# Side-chain swaps in a minibinder against a SAF domain protein

The starting design is an 85-residue minibinder that rests its third and fourth helices and its tail against the target, a SAF domain-containing protein from Alphaproteobacteria.

Target sequence: MPLVEPAFILIHPLDNVLVCCRHCEPGLAVQIDGVCETLREPIGVGHKIARRPLAPGESVVKYGAPIGSVTVAVPTGGHVHGHNMRSDYLDSHTRQTANLREETQ

Starting design: SDNADELESLLERLKTANEKEVKKIARELRRVERRIARESPMKRRFFRSARANFLKQARENGISLRSVVRMLLVALILFLKNPYS

A model of the two together, with the target as the first chain:
Amino acid sequence: MPLVEPAFILIHPLDNVLVCCRHCEPGLAVQIDGVCETLREPIGVGHKIARRPLAPGESVVKYGAPIGSVTVAVPTGGHVHGHNMRSDYLDSHTRQTANLREETQ
Amino acid sequence: SDNADELESLLERLKTANEKEVKKIARELRRVERRIARESPMKRRFFRSARANFLKQARENGISLRSVVRMLLVALILFLKNPYS
Repeated sequence: MPLVEPAFILIHPLDNVLVCCRHCEPGLAVQIDGVCETLREPIGVGHKIARRPLAPGESVVKYGAPIGSVTVAVPTGGHVHGHNMRSDYLDSHTRQTANLREETQ
Repeated sequence: SDNADELESLLERLKTANEKEVKKIARELRRVERRIARESPMKRRFFRSARANFLKQARENGISLRSVVRMLLVALILFLKNPYS
């Protein structure tokens, strides 16, 4: 019988978030840098969890590059998503192109 | 994109693949990876880093080829469709 496949992956060594590979229910135990953490909420495929505690305003690093920042403190294993994160790529790109793109419809 | 759609098709096929089919999917994934890598040096570096990292995890934790292929497919699809997510 195969061992349980990892539910979360570290895409790049510099990332401070892990990426969910399969839907996870609250209560699932996960290993984060060798430390066991328990999920407190459902996490969907492609969503992120904090690899370590993140302070308000701290950059979220994914793929080895900053992609946004958290708006509140997030503990290790905490869900990092639209409810507590602003995207640097979307925010920066959207702000610069919003004057051009808002009226494309 | 066409690349992301192809990767999603591979991921769907993987769900019911036997061991021989997993190896075929792995070869098809490599082909898509090489095609995308020619488009962008940044994507090439990302894929190499992700592949190396997942293979390391597989050796350390006894994770199957199916699992490595699935992790790569998920990572690549997410990168191509919505890197902000």

On binder helix 3, Phe46 and Phe54 meet the target's Ile9, Ile11 and Tyr63, while Asn53 hydrogen-bonds to the backbone of target Leu10. Helix 4 stretches from the target's Glu5 to its Gly46 and Tyr63, and the tail reaches target Lys48 and Lys62. Every structure and binding effect here is computed, not measured.

Each variant is built on the best design so far and compared with it. Swaps always refer to binder residues and carry forward only where stated.

## The helices beside the target's N-terminal stretch

What does Ser67→Ala do on helix 4?

Result: The swap is predicted to be harmless, with no gain either. Alanine loses serine's hydrogen bond to target Glu5 but still rests against that residue, suggesting that the bond contributes little.

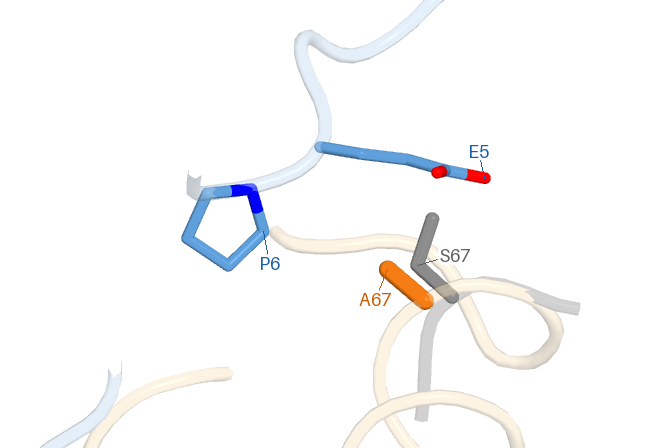
Ser67→Ala beside target Glu5 and Pro6, with the old side chain gray, the new one orange and target residues blue. The close-ups each come from a single predicted structure, whose polar contacts are dashed; the text follows the consensus of the predictions, so the two can differ.

How does Ser49→Asp + Arg70→Phe fare?

Result: The pair is predicted to improve binding greatly, and both swaps carry forward. Arg70 forms a salt bridge with target Glu5 and a hydrogen bond to the backbone of target Cys21, but lies near the like charge of target Arg22. Phe70 instead lays a neutral ring against the target's Glu5, Pro6 and Cys21, which may suit the patch better. Asp49 only grazes target His12.

Elsewhere, binder Asn53 gains a bond to the backbone of target Ile11, and binder Val74 replaces Phe54 against target Ile9. This variant cannot divide the credit between its swaps.

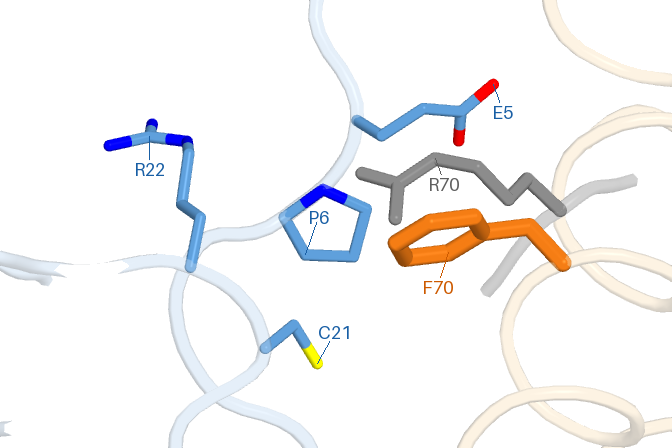
Arg70→Phe with target Glu5, Pro6, Cys21 and Arg22.

What follows from Gln57→Glu on helix 3?

Result: It is predicted to be harmful. Glutamine hydrogen-bonds to the backbone of target Leu10, whereas glutamate keeps no lasting contact, probably because it lacks the amide's hydrogen donor.

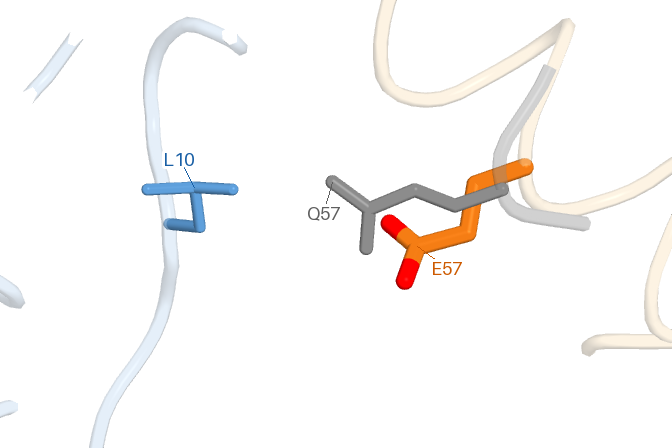
Gln57→Glu near target Leu10.

What about Ser67→Tyr?

Result: This variant is predicted to impair binding. The hydrogen bond to target Glu5 gives way to contact with target Pro6, and binder Phe70 reaches target Leu3 as the binder shifts. Since alanine is tolerated here, bulk is a likelier cause than the missing bond.

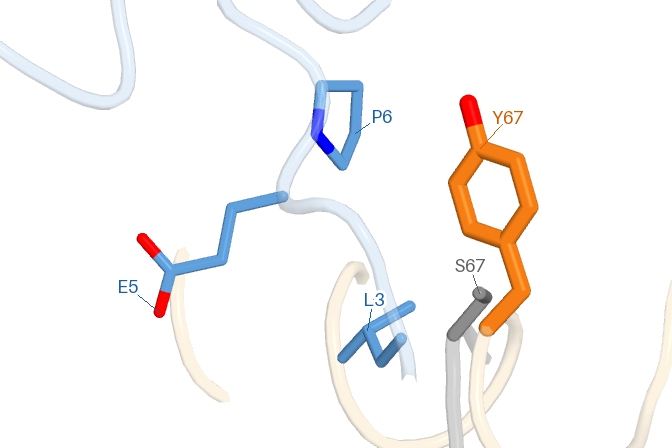
Ser67→Tyr with target Leu3, Glu5 and Pro6.

## Along helices 3 and 4

How does Phe79→Ile affect the end of helix 4?

Result: The effect is predicted to be harmful. Both side chains touch target Tyr63, but the binder moves with isoleucine. A flat ring may fit against the tyrosine better than a branched chain does.

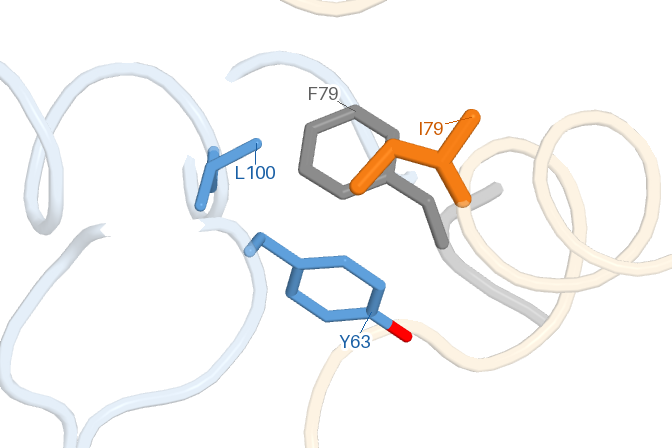
Phe79→Ile with target Tyr63 and Leu100.

What happens with Gln57→Arg?

Result: Arginine is predicted to impair binding. It keeps the hydrogen bond to the backbone of target Leu10, so the contacts do not explain the loss.

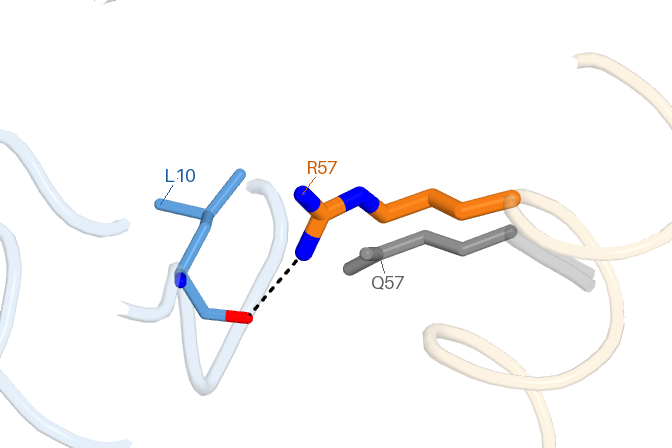
Gln57→Arg beside target Leu10.

Does Pro41→Val change anything?

Result: It is predicted to leave binding about the same. Proline only brushes target Gln105 and valine has no stable partner, so there seems little to lose, although the binder settles differently.

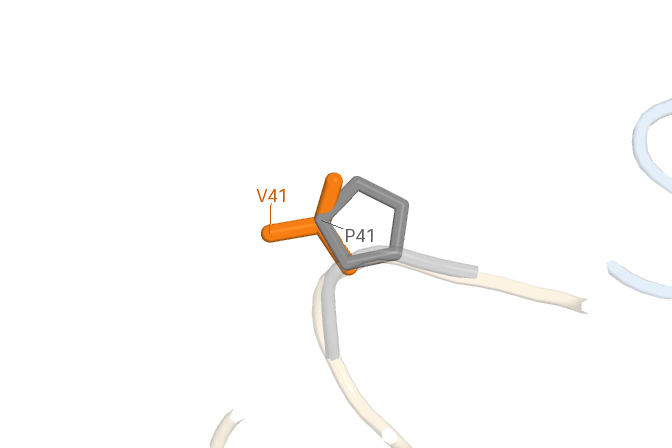
Pro41→Val, with the old binder overlaid on the new pose and no target residue close enough to draw.

What is the effect of Arg66→Met?

Result: The swap is predicted to be harmful. Arginine skims the target's Leu3 and Glu5, while methionine sits against Leu3. Losing a positive charge near the acidic Glu5 may outweigh that added contact.

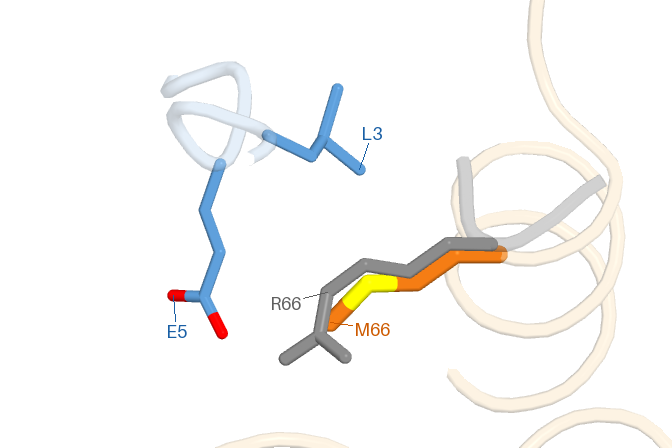
Arg66→Met with target Leu3 and Glu5.

How does the design respond to Asn53→Val + Pro83→Asp?

Result: Together they are predicted to impair binding severely. Beforehand, Asn53 bonds to the backbone of target Leu10 and Ile11, and Pro83 lightly touches target Lys62 and Tyr63. Afterward, the binder cannot be placed reliably. Valine's side chain cannot form those bonds, a plausible cause, but neither swap is tested alone.

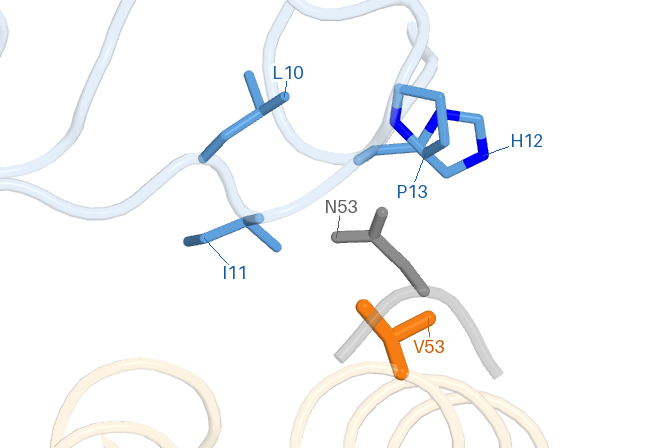
Asn53→Val with target Leu10, Ile11, His12 and Pro13.

What does Leu78→Tyr bring?

Result: It is predicted to be very harmful. Leucine lies against target Gly46. Tyrosine adds contacts with the target's Val19 and Val45, plus a backbone hydrogen bond to its Tyr63. Despite touching more, the larger, more polar ring may fit poorly over the glycine.

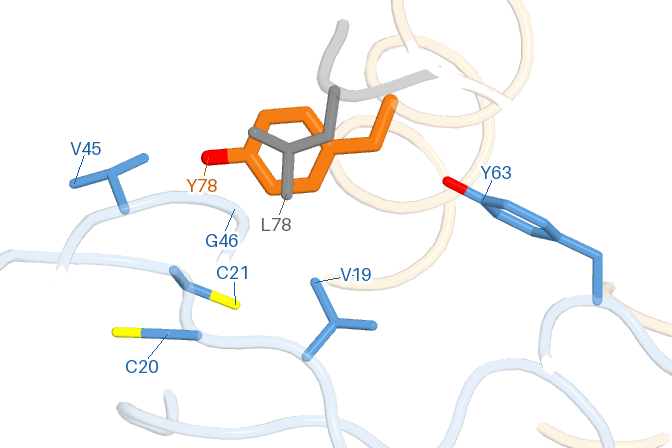
Leu78→Tyr among target Val19, Val45, Gly46 and Tyr63.

And Phe47→Val, on helix 3?

Result: This swap is predicted to be helpful and joins the best design so far. Neither side chain has a lasting target contact, so the effect is presumably indirect. Binder Asp49 now rests against target His12 and hydrogen-bonds to it, and the backbone of binder Leu78 bonds to target Tyr63.

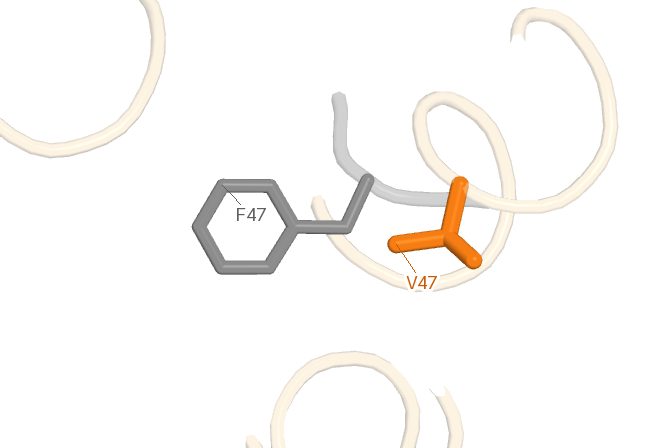
Phe47→Val, with no target residue near enough to show.

## Helix 4 and the tail

What comes of Phe79→Met + Tyr84→Ile?

Result: The combination is predicted to impair binding. Met79 scarcely reaches target Tyr63, where phenylalanine rests, and Ile84 keeps tyrosine's contact with target Tyr89 but loses target Ile67. Reduced packing at either site could be responsible.

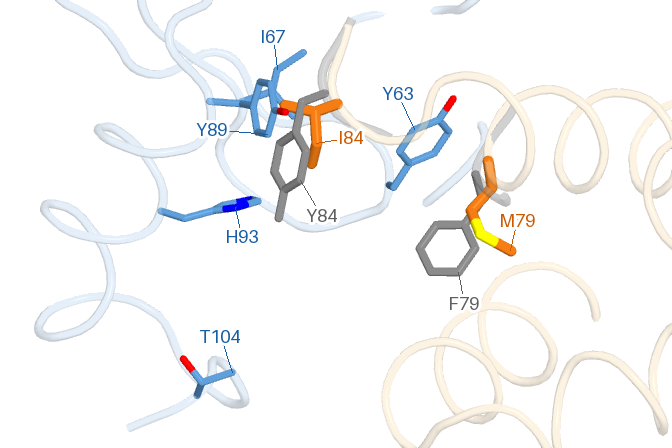
Phe79→Met + Tyr84→Ile with target Tyr63, Ile67 and Tyr89.

How does Ser67→Ala + Tyr84→Phe compare?

Result: This pair is predicted to be harmless, but offers no advantage. Position 67 gives up a faint contact with target Glu5, and Phe84 stays on target Tyr89 while leaving target Ile67. Neither hydroxyl appears essential, nor does the Ile67 contact.

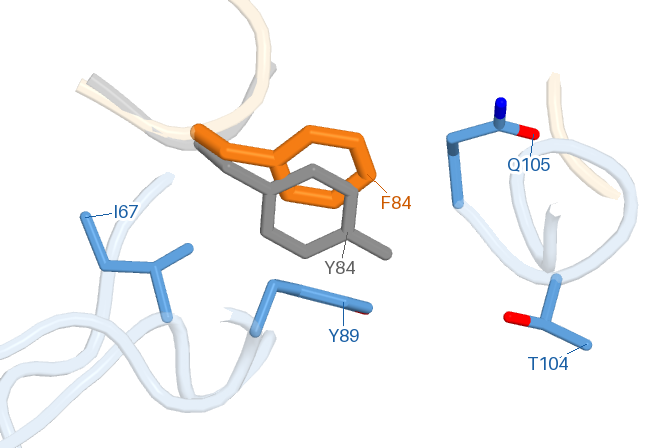
Tyr84→Phe with target Ile67, Tyr89, Thr104 and Gln105.

What does Phe70→Leu do?

Result: Leucine is predicted to impair binding sharply. Of the ring's target partners, it keeps Glu5 and loses Pro6 and Cys21. Binder Leu78 gains target Val19 but loses its backbone bond, and binder Asp49 parts from target His12. Being hydrophobic seems insufficient here without the ring's reach.

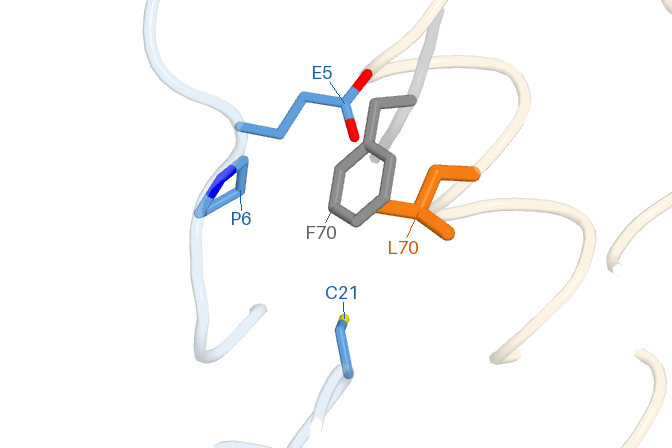
Phe70→Leu with target Glu5, Pro6 and Cys21.

What about Phe70→Tyr + Leu78→Lys?

Result: The variant is predicted to be highly harmful. No dependable binding arrangement emerges, so its contacts are unknown. A hydroxyl near target Pro6 and Cys21, or a charge over target Gly46, could be costly to bury, but the two effects cannot be separated.

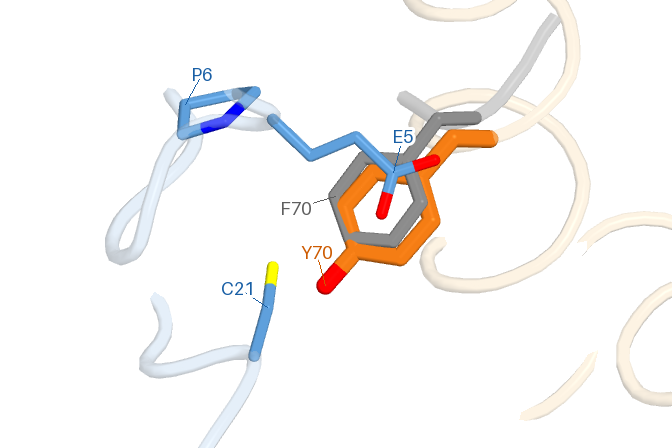
Phe70→Tyr beside target Glu5, Pro6 and Cys21.

How does the tail take Tyr84→Asn + Ser85→Tyr?

Result: These swaps are predicted to impair binding. Tyr84's packing against target Ile67 and Tyr89 and Ser85's backbone bond to target Lys62 give way to glancing contacts with Ile67. Either swap may loosen the tail.

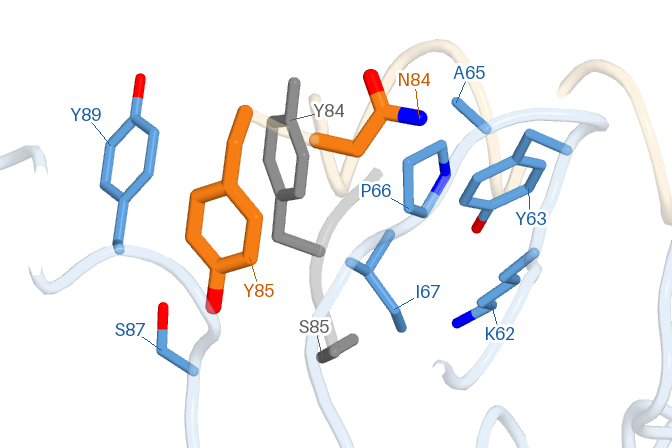
Tyr84→Asn + Ser85→Tyr near target Lys62, Ile67 and Tyr89, with the old binder overlaid on the new pose.

## Helix 3 facing target Ile11 and His12

What follows from Phe46→Val?

Result: Valine is predicted to improve binding greatly and is kept. It gives up target Ile11 but stays against target Tyr63. The binder shifts, and the backbones of its Ala75 and Phe79 bond to Tyr63 in place of Leu78's. The smaller side chain may let the helices seat better.

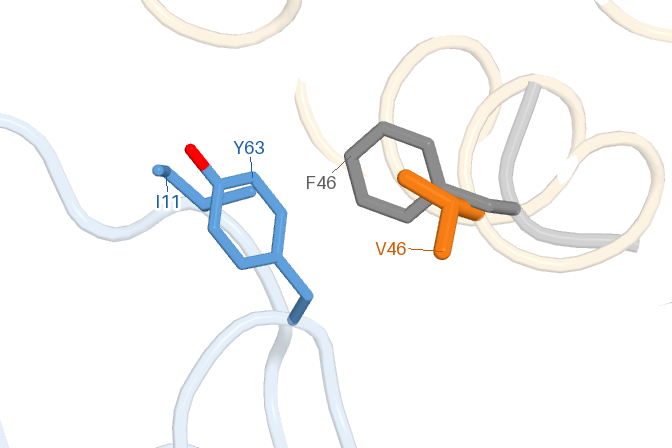
Phe46→Val with target Ile11 and Tyr63.

What is the effect of Asp49→Leu?

Result: The swap is predicted to be very harmful. Leucine still touches target His12 but cannot keep aspartate's hydrogen bond, and binder Val46 and Ala75 lose their contacts with target Tyr63. The polar link probably helps hold the binder in position.

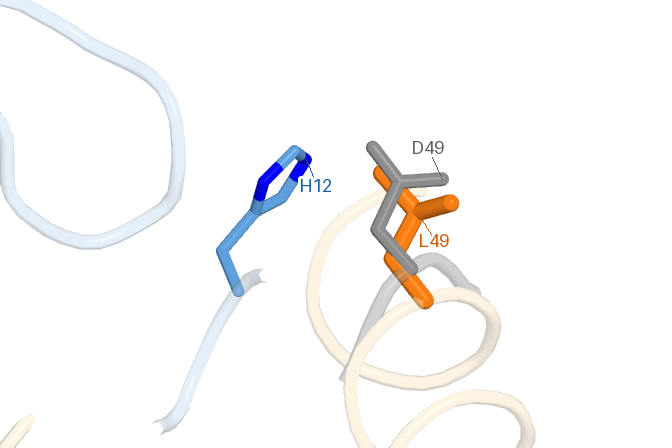
Asp49→Leu beside target His12.

## The whole interface

The best design overall carries Phe46→Val + Phe47→Val + Ser49→Asp + Arg70→Phe. It is predicted to bind far better than the start, with a confidently modelled interface.

Final design: SDNADELESLLERLKTANEKEVKKIARELRRVERRIARESPMKRRVVRDARANFLKQARENGISLRSVVFMLLVALILFLKNPYS

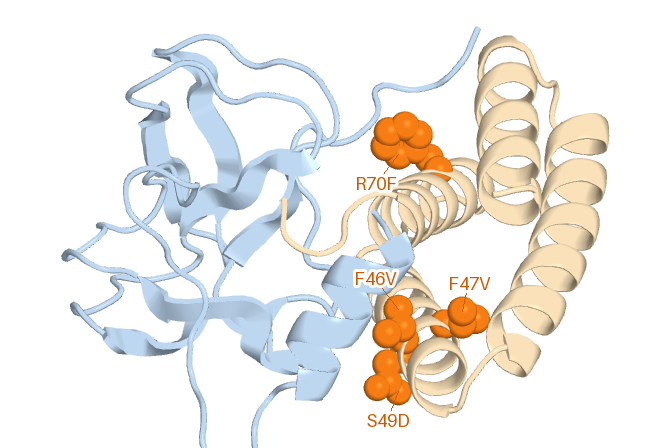
The final complex, with the target pale blue, the binder pale orange and side chains that differ from the start as orange spheres.

On binder helix 3, the predictions favor specific polar partners: Asp49 for target His12, and the amides of Asn53 and Gln57 for the target backbone around Leu10. They prefer valine to phenylalanine at 46 and 47. Binder Phe54, Met71 and Val74 surround target Ile9, though no variant tests them.

On helix 4, they favor Phe70 across target Glu5, Pro6 and Cys21, Leu78 over target Gly46, and Phe79 against target Tyr63. The tail offers backbone bonds to target Lys48 and Lys62, and appears to accept tyrosine or phenylalanine at 84.

The predictions argue against the aliphatic replacements tried at 70 and 79, tyrosine at 67 or 78, a charge at 57, methionine at 66 and leucine at 49. Valine at 53 and lysine at 78 also look risky, on the evidence of paired swaps only.